Mutations in a nanobody against an HD domain protein from Syntrophorhabdus

Target, the HD domain protein (possibly one domain of it): MMRRGIGTYRLNRTESRIFRLARPYLQVRDNELHAQNAVEFALKLLTFYDAERAVVIPAMILHDVGWSRVSEEITRKASRPHGDRQLARVHEAEGVKIGRKILEEVGYDEIRTAEILAIIDGHDTRDETLSINDRIVKDSDKLTRFAKNFWFWTGQLPMEPEELAGTLEGMIDQWFFLPESKEMARVEIARRRLEMDNRDVAPK

Starting nanobody (VHH): DVQLQESGGGLVQAGGSLRLSCAASGSTLTIYLVGWWRQAPGKEREFVARISPGGSIELADSVKGRFTISIDSAENTLALQMNRLKPEDTAVYYCFAWGPHDYWGQGTQVTVSS

Backbone model:
């Protein structure tokens, strides 16, 4: 069983082209893995809701490409004690520029391109959702916080794995827009709890 | 999206007290894991205190018994009451909220003179 490329094998031809063009911009902050996780969650949510895959999946692939235009030092500061909202806005604006370039290069539909870019612009900083497409994008992004490989982040919160699981579980009903997103989050928590019997997976 | 603004920092003599406040706008603090971190010049950022959405409180060993963390739900503010301050407490204090994304305030300077 391969642990790599899980998102790419489920992509159609155009989505794969978009992902290949996005990949150079996803080499910071583990954003390629983040994007793959987010796409997997989005693909599941698309099976439950009447939403447009041709908007949702490109938006998920592209949503964090803008972090490539923020310096490593500034990016580290944004996840730390400085100007989080200002840098969040910068990465969103840069993401729109990069996303437009990629979508134009693949000849993507203009109306869908506009919606994808509107979703990217404000994906972290805009609380109101624009559509069911945007709700799936926002929820899929939040679900990555529950993925196994995101738990390496816990070293920045001096929190034991069971405490982290309980904290995330307590946030589910308030964080997500869609009922199925909440259920998917509960499933991920259950998986993490099963894994806790193995001390080798706990962060140090 | 939540925006955080700290206040209450300043200069105080050792043994004194300060109360830091963090006003939140854009969202309700009680749905986040919220807390305080601090950073002294030339040092790594250091955890001080946190409150989870369920109400559980954790404090760093270095401040237990001296600092108290609380939320005022009506004012949507997070507070850090700091008593019996030591020169070692001198730092920039940051409010944070951890949720779908990481949110940080701008920081407020606390200086404890000997």
């Amino acid at each position: 069983m391969m642990r790599r490329g899980i998102g790419t094998y489920r992509l159609n031809r155009t989505e794969s082209r978009i992902f290949r063009l996005a990949r150079p911009y996803l080499q910071v902050r583990d954003n390629e893995l983040h994007a793959q996780n987010a796409v997997e969650f989005a693909l599941k949510l698309l099976t439950f809701y009447d939403a447009e895959r041709a908007v949702v999946i490109p938006a998920m692939i592209l949503h964090d490409v803008g972090w490539s235009r923020v310096s490593e030092e500034i990016t580290r500061k944004a996840s730390r004690p400085h100007g989080d909202r200002q840098l969040a806005r910068v990465h969103e604006a840069e993401g729109v520029k990069i996303g437009r370039k990629i979508l134009e290069e693949v000849g993507y539909d203009e109306i869908r391109t506009a919606e994808i870019l509107a979703i990217i612009d404000g994906h972290d900083t805009r609380d109101e959702t624009l559509s069911i497409n945007d709700r799936i994008v926002k929820d899929s992004d939040k679900l990555t916080r529950f993925a196994k490989n995101f738990w390496f982040w816990t070293g920045q919160l001096p929190m034991e794995p069971e405490e982290l699981a309980g904290t995330l579980e307590g946030m589910i009903d308030q964080w997500f827009f869609l009922p199925e997103s909440k259920e998917m989050a509960r499933v991920e928590i259950a998986r993490r709890r099963l894994e806790m019997d193995n001390r080798d997976v706990a962060p140090k | 999206d939540v925006q955080l603004q700290e206040s209450g920092g300043g200069l105080v003599q050792a043994g004194g007290s300060l109360r830091l406040s963090c006003a939140a706008s854009g969202s309700t603090l009680t749905i986040y894991l919220v807390g305080w971190w601090r950073q002294a010049p030339g040092k790594e950022r250091e955890f001080v205190a946190r409150i989870s959405p369920g109400g559980s409180i954790e404090l760093a060993d270095s401040v237990k018994g001296r600092f108290t963390i609380s939320i005022d739900s009506a004012e949507n503010t997070l507070a850090l009451q700091m008593n019996r301050l030591k020169p070692e407490d001198t730092a920039v204090y940051y409010c944070f909220a951890w949720g779908p994304h990481d949110y940080w305030g701008q920081g407020t300077q606390v200086t404890v003179s000997s």

Residues are numbered sequentially along each chain, not by an antibody scheme. All structures and binding changes here were predicted by a model, and none was measured.

The site spanned several target helices and loops. In the binder's CDR3, W98 lay against target R145, L157, L164, T167, L168 and M171, while G99 through D102 met target D124, K142, R145 and W175. CDR1 and CDR2 contacted the target between P158 and Q174, and the binder's framework reached target P81, R85, P158 and their neighbours. Each design was compared with the baseline, meaning the best design up to that point.

D102Y replaced a CDR3 aspartate that formed a salt bridge with target R145. The binder was predicted to underperform the starting baseline by a wide margin. The model could not place it on the target with confidence. Tyrosine is neutral and much larger than aspartate, so lost charge pairing and added bulk were both plausible causes.

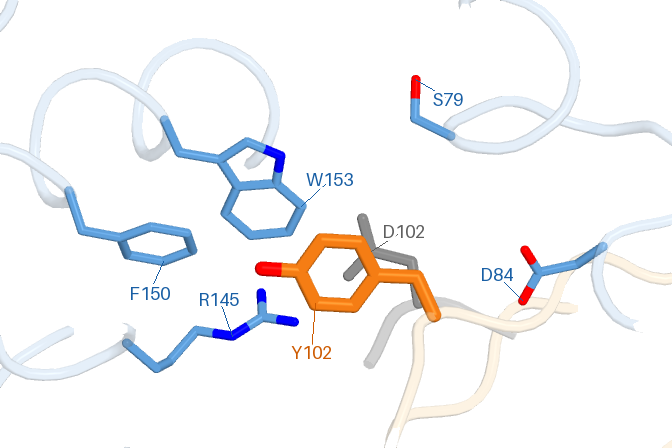
D102Y laid onto the earlier pose, with the old side chain in gray, the new one in orange, and target residues including D84, R145 and W153 in blue. Each close-up shows one of several predicted models, with close polar atoms joined by dashes; the text follows the consensus of the predictions, so the two can differ.

R50D reversed the charge of a CDR2 arginine that paired with target E163, lay against M159 and hydrogen-bonded to the backbone of P158. The modelled complex bound less tightly than the baseline, and its geometry was uncertain. An aspartate would be too short to keep those contacts and might repel target E163.

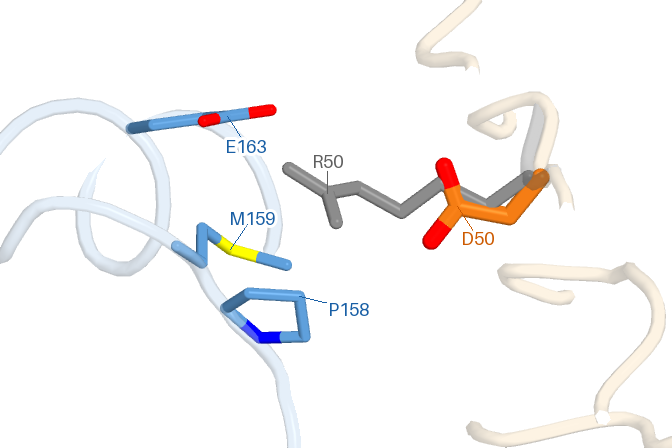
R50D laid onto the earlier pose, beside target P158, M159 and E163.

R50W exchanged the same arginine, the partner of target E163, for a large aromatic residue. Next to the baseline, this variant was predicted to bind about equally well, and R50 was retained. The tryptophan rested on target P158 and M159 without the salt bridge or hydrogen bond. Elsewhere, binder L33 lost target T167, and binder D1 sat near the like charge of target D127. Nonpolar packing apparently made up for the missing polar contacts, which aspartate could not offer.

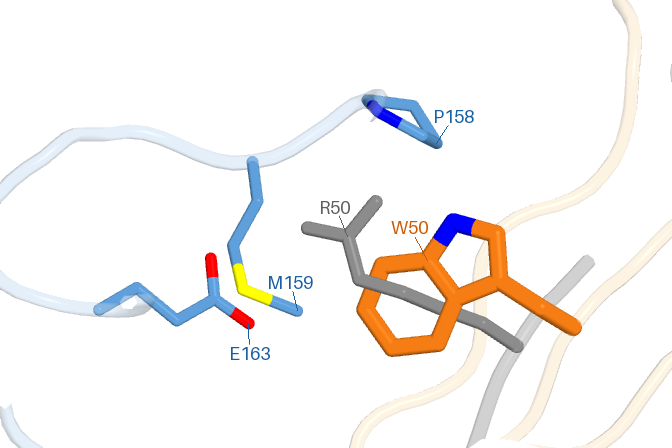
R50W with target P158, M159 and E163.

E58Q removed the charge from a CDR2 glutamate that had no consistent contact with the target. The binder underperformed the baseline in the prediction. No reliable pose emerged, and the interface contacts did not explain the loss.

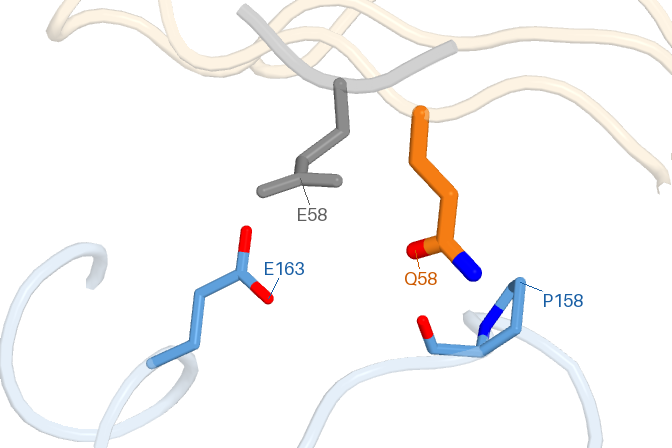
E58Q with target P158 and E163.

P53L replaced a CDR2 proline that sat against target M171. The complex was computed to bind far less tightly than the baseline, and the binder's placement was unresolved. Although leucine often packs well with methionine, its longer side chain may have had no room beside this target helix.

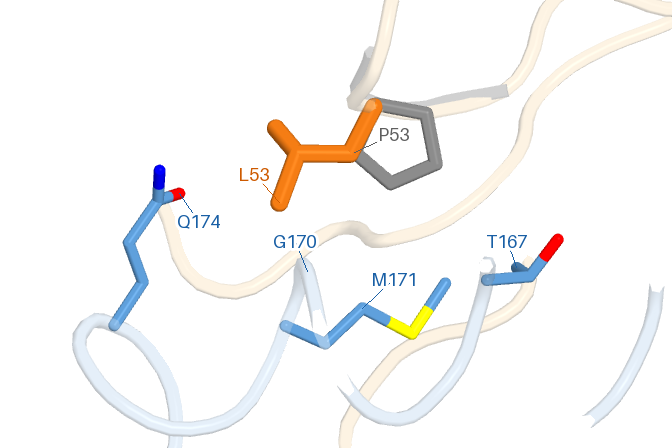
P53L laid onto the earlier pose, near target T167, G170, M171 and Q174.

S52T added a methyl group to a CDR2 serine that only grazed target T167. The variant was predicted to bind better than the baseline and took its place. T52 lightly touched target M159, E163 and T167, and binder S56 gained a hydrogen bond to target E163. Packing was lost between binder L33 and target T167, and between binder R50 and target M159. The benefit may have been indirect, with the branched threonine settling the loop so that S56 could reach its partner.

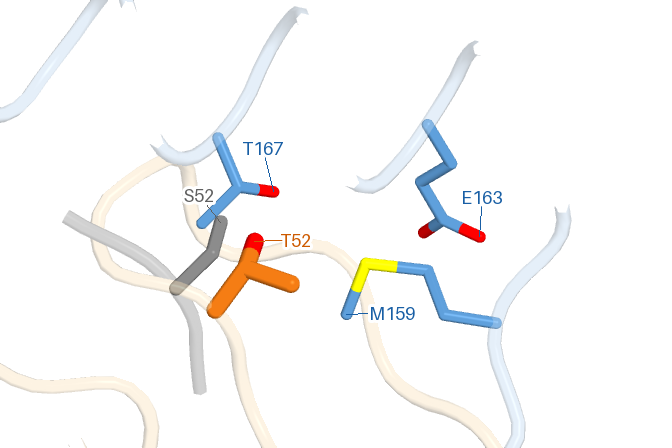
S52T with target M159, E163 and T167.

Y32A, made on the S52T baseline, removed the ring of a CDR1 tyrosine in marginal contact with target M171. The binder was predicted to outperform the baseline, so Y32A/S52T was carried forward. A32 still only brushed target M171. Binder W104 gained packing against target P81, while binder P53 lost target T167 and binder W98 lost target M171. These scattered changes suggested a small shift in how the nanobody sat, though none clearly accounted for the gain.

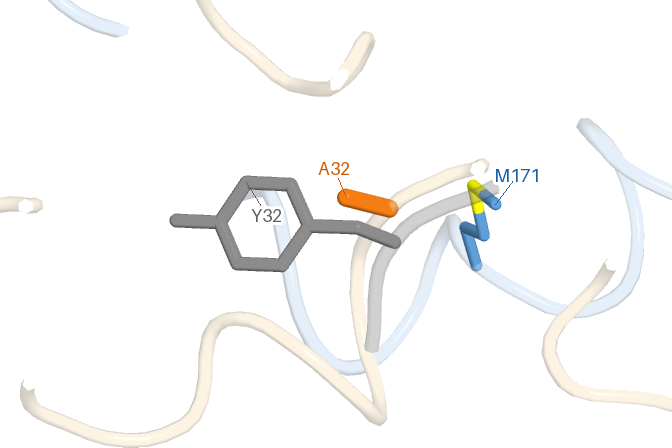
Y32A with target M171.

G99A put a methyl group on a CDR3 glycine whose backbone hydrogen-bonded to target R145. The modelled complex bound far less tightly than the baseline and had no dependable pose. Glycine fits tight spaces and adopts backbone angles that are difficult for other residues, and either property could have mattered here.

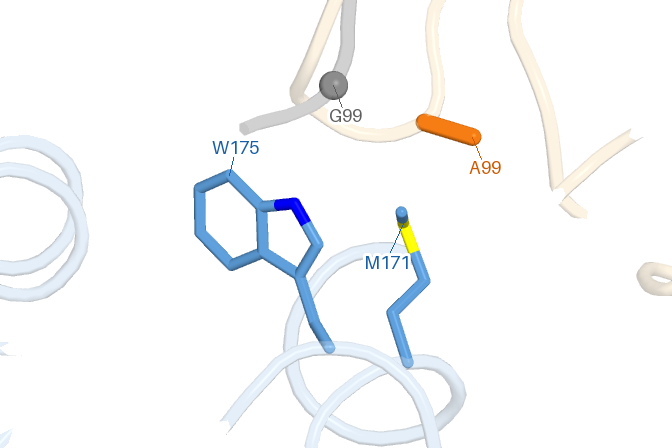
G99A with target M171 and W175.

D102W placed tryptophan at the binder position that formed the salt bridge with target R145. Next to the baseline, the variant was expected to bind far worse, and the model could not settle its position. As with tyrosine, the likely problem was a bulky neutral ring where a small acid had paired with arginine. Neither mutation separated the effect of charge from that of size.

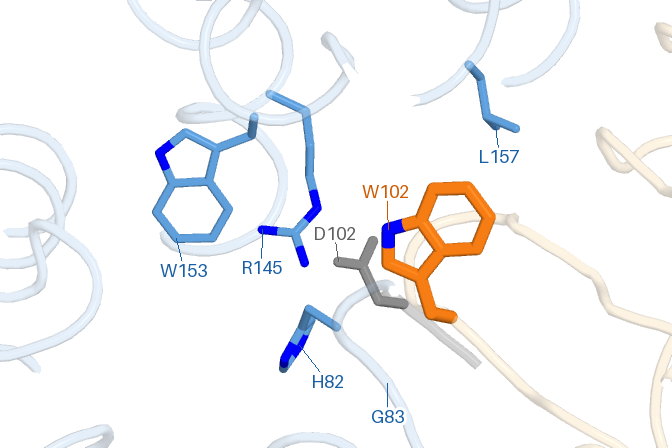
D102W with target H82, G83, R145, W153 and L157.

Y103Q replaced a CDR3 tyrosine that scarcely reached target G83. The binder fell far below the baseline in predicted binding, with no trustworthy pose. So faint a contact did not explain so large a loss, although the ring may have supported CDR3 from within the nanobody.

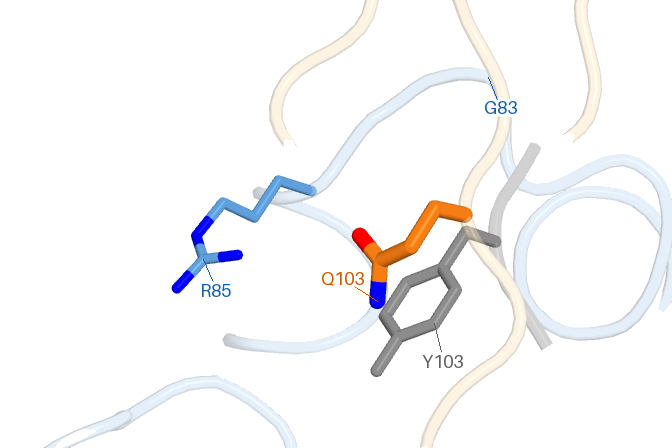
Y103Q with target G83 and R85.

G99E introduced a long acidic side chain at the binder glycine that bonded through its backbone to target R145. The complex was predicted to bind much less tightly than the baseline, and its arrangement was uncertain. Any attraction to the arginine evidently did not compensate. Since alanine had also fared badly, a need for glycine's small size or backbone freedom was the simplest reading.

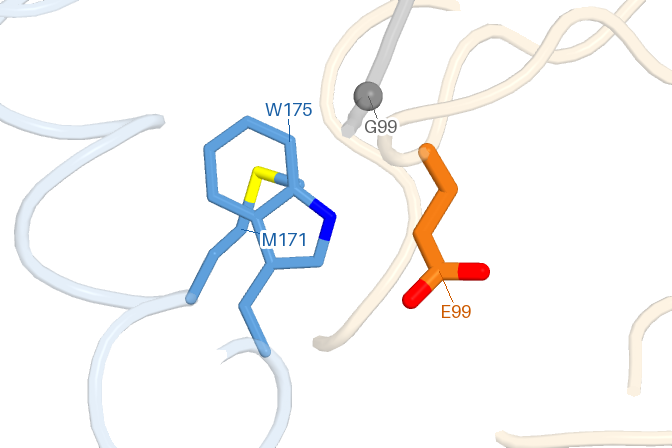
G99E with target M171 and W175.

A32I enlarged the CDR1 alanine that lay just within reach of target M171. Against the baseline, the variant was computed to bind far worse and could not be placed reliably. Size alone was an unlikely cause, because earlier baselines had accommodated tyrosine here. Isoleucine branches next to the backbone, which may have crowded or distorted the loop.

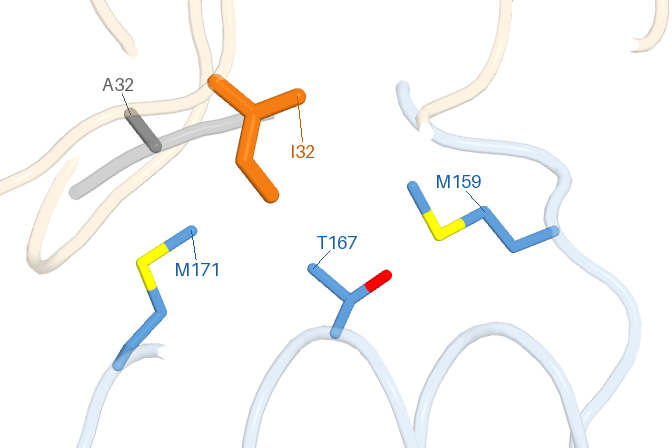
A32I with target M159, T167 and M171.

P100D replaced a CDR3 proline that nestled against target K142 and W175 and made a backbone hydrogen bond to target R145. The binder was predicted to underperform the baseline severely, and no clear binding mode was found. Aspartate probably gave up both the ring's packing against tryptophan and its restraint on the loop, and the nearby lysine did not appear to offset this.

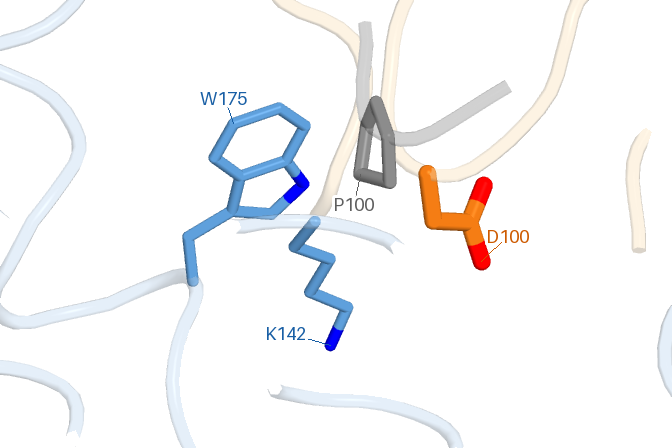
P100D with target K142 and W175.

P53S put a small polar residue in place of the CDR2 proline resting on target M171. The modelled complex bound more tightly than the baseline, and Y32A/S52T/P53S became the new baseline. S53 only skimmed target T167 and M171, but the CDR1 contacts rearranged. Binder T30 gained packing and a backbone hydrogen bond with target W175, and binder A32 now packed against target M171. Binder I31 lost its contact with target Q174 and its backbone bond to W175. Taken with the leucine result, this suggested that a small residue at position 53 let CDR1 settle more favorably on the helix.

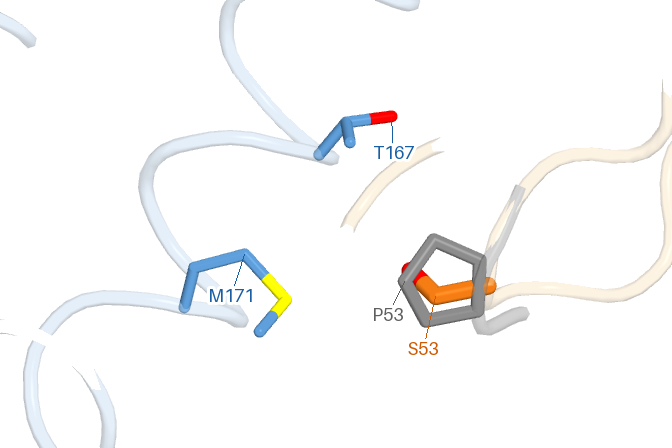
P53S with target T167 and M171.

H101R replaced a CDR3 histidine that both packed against and hydrogen-bonded to target D124. Next to the baseline, the variant was predicted to bind about equally well, and it was not adopted. R101 kept the packing but not the hydrogen bond, and binder D1 lost its packing against target R85. A positive charge near the aspartate may have offset these losses, although no salt bridge appeared.

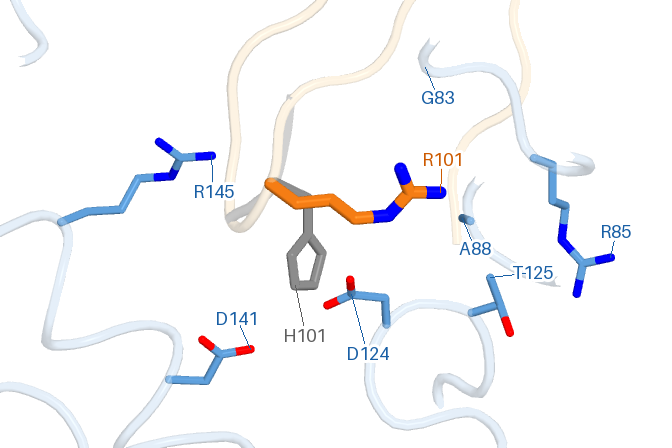
H101R with target residues including R85, D124, D141 and R145.

H101W swapped the same histidine, the partner of target D124, for a larger ring. The binder underperformed the baseline in the model. W101 lay against target D124 and K142 but lacked the hydrogen bond. Arginine had lost that bond without a clear penalty, so the likelier problem was a rigid, largely nonpolar side chain among charged residues.

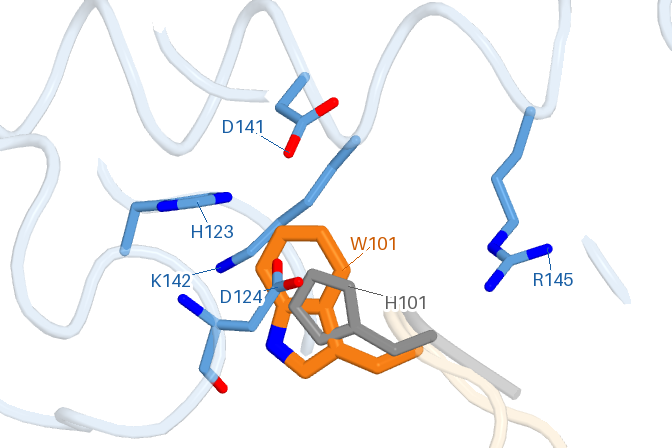
H101W with target H123, D124, D141, K142 and R145.

L29S shortened a CDR1 leucine that made only glancing contact with target M171 and Q174. The complex was expected to bind about as tightly as the baseline, and L29 stayed. Serine touched the same residues just as lightly, suggesting that this side chain contributed little to the interface.

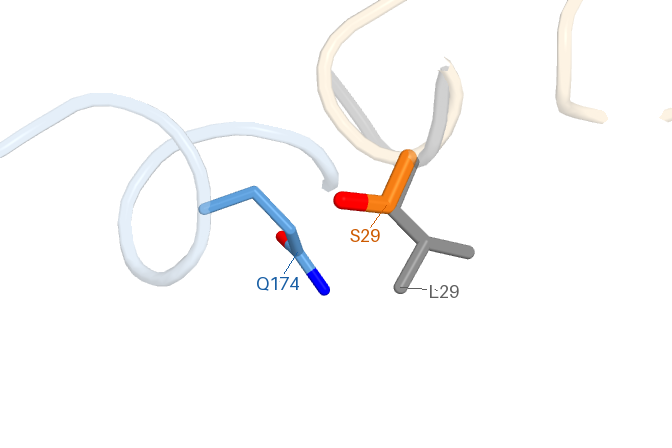
L29S with target Q174.

The best design overall was Y32A/S52T/P53S. It was predicted to bind far better than the starting nanobody, and its interface was modelled with confidence.

Final sequence: DVQLQESGGGLVQAGGSLRLSCAASGSTLTIALVGWWRQAPGKEREFVARITSGGSIELADSVKGRFTISIDSAENTLALQMNRLKPEDTAVYYCFAWGPHDYWGQGTQVTVSS

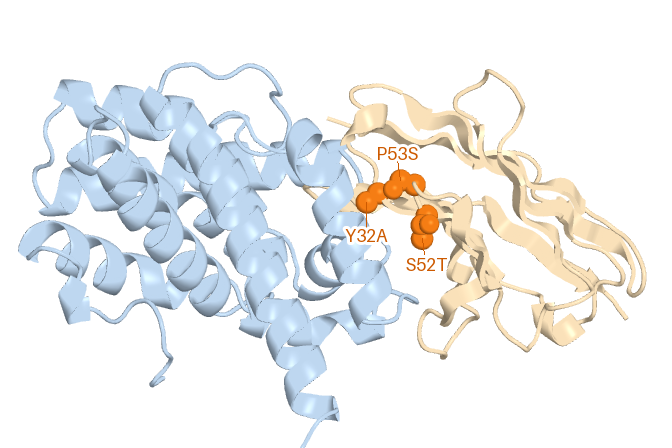
The whole final complex, with the target in pale blue, the binder in pale orange and the Y32A/S52T/P53S side chains as orange spheres.

For this target, the predictions favored keeping the CDR3 core: glycine at 99 with its backbone bonded to target R145, proline at 100 against target K142 and W175, aspartate at 102 paired with target R145, and tyrosine at 103. Binder position 101, beside target D124, suited histidine or arginine. Binder W98 occupied a hydrophobic patch that included target F150, L157, L164, L168 and W175, and framework aromatics covered target P81 and P158, but these binder residues were never varied.

The predicted gains came from small side chains near the target helix bearing T167 and M171: alanine at binder position 32, threonine at 52 and serine at 53. Binder position 50 accepted arginine or tryptophan, 58 did better with glutamate than glutamine, and 29 tolerated serine. The changes to avoid in the binder, by these predictions, were an acid at 50 or 100, isoleucine at 32, leucine at 53, a side chain at 99, large aromatic rings at 101 or 102, and glutamine at 103.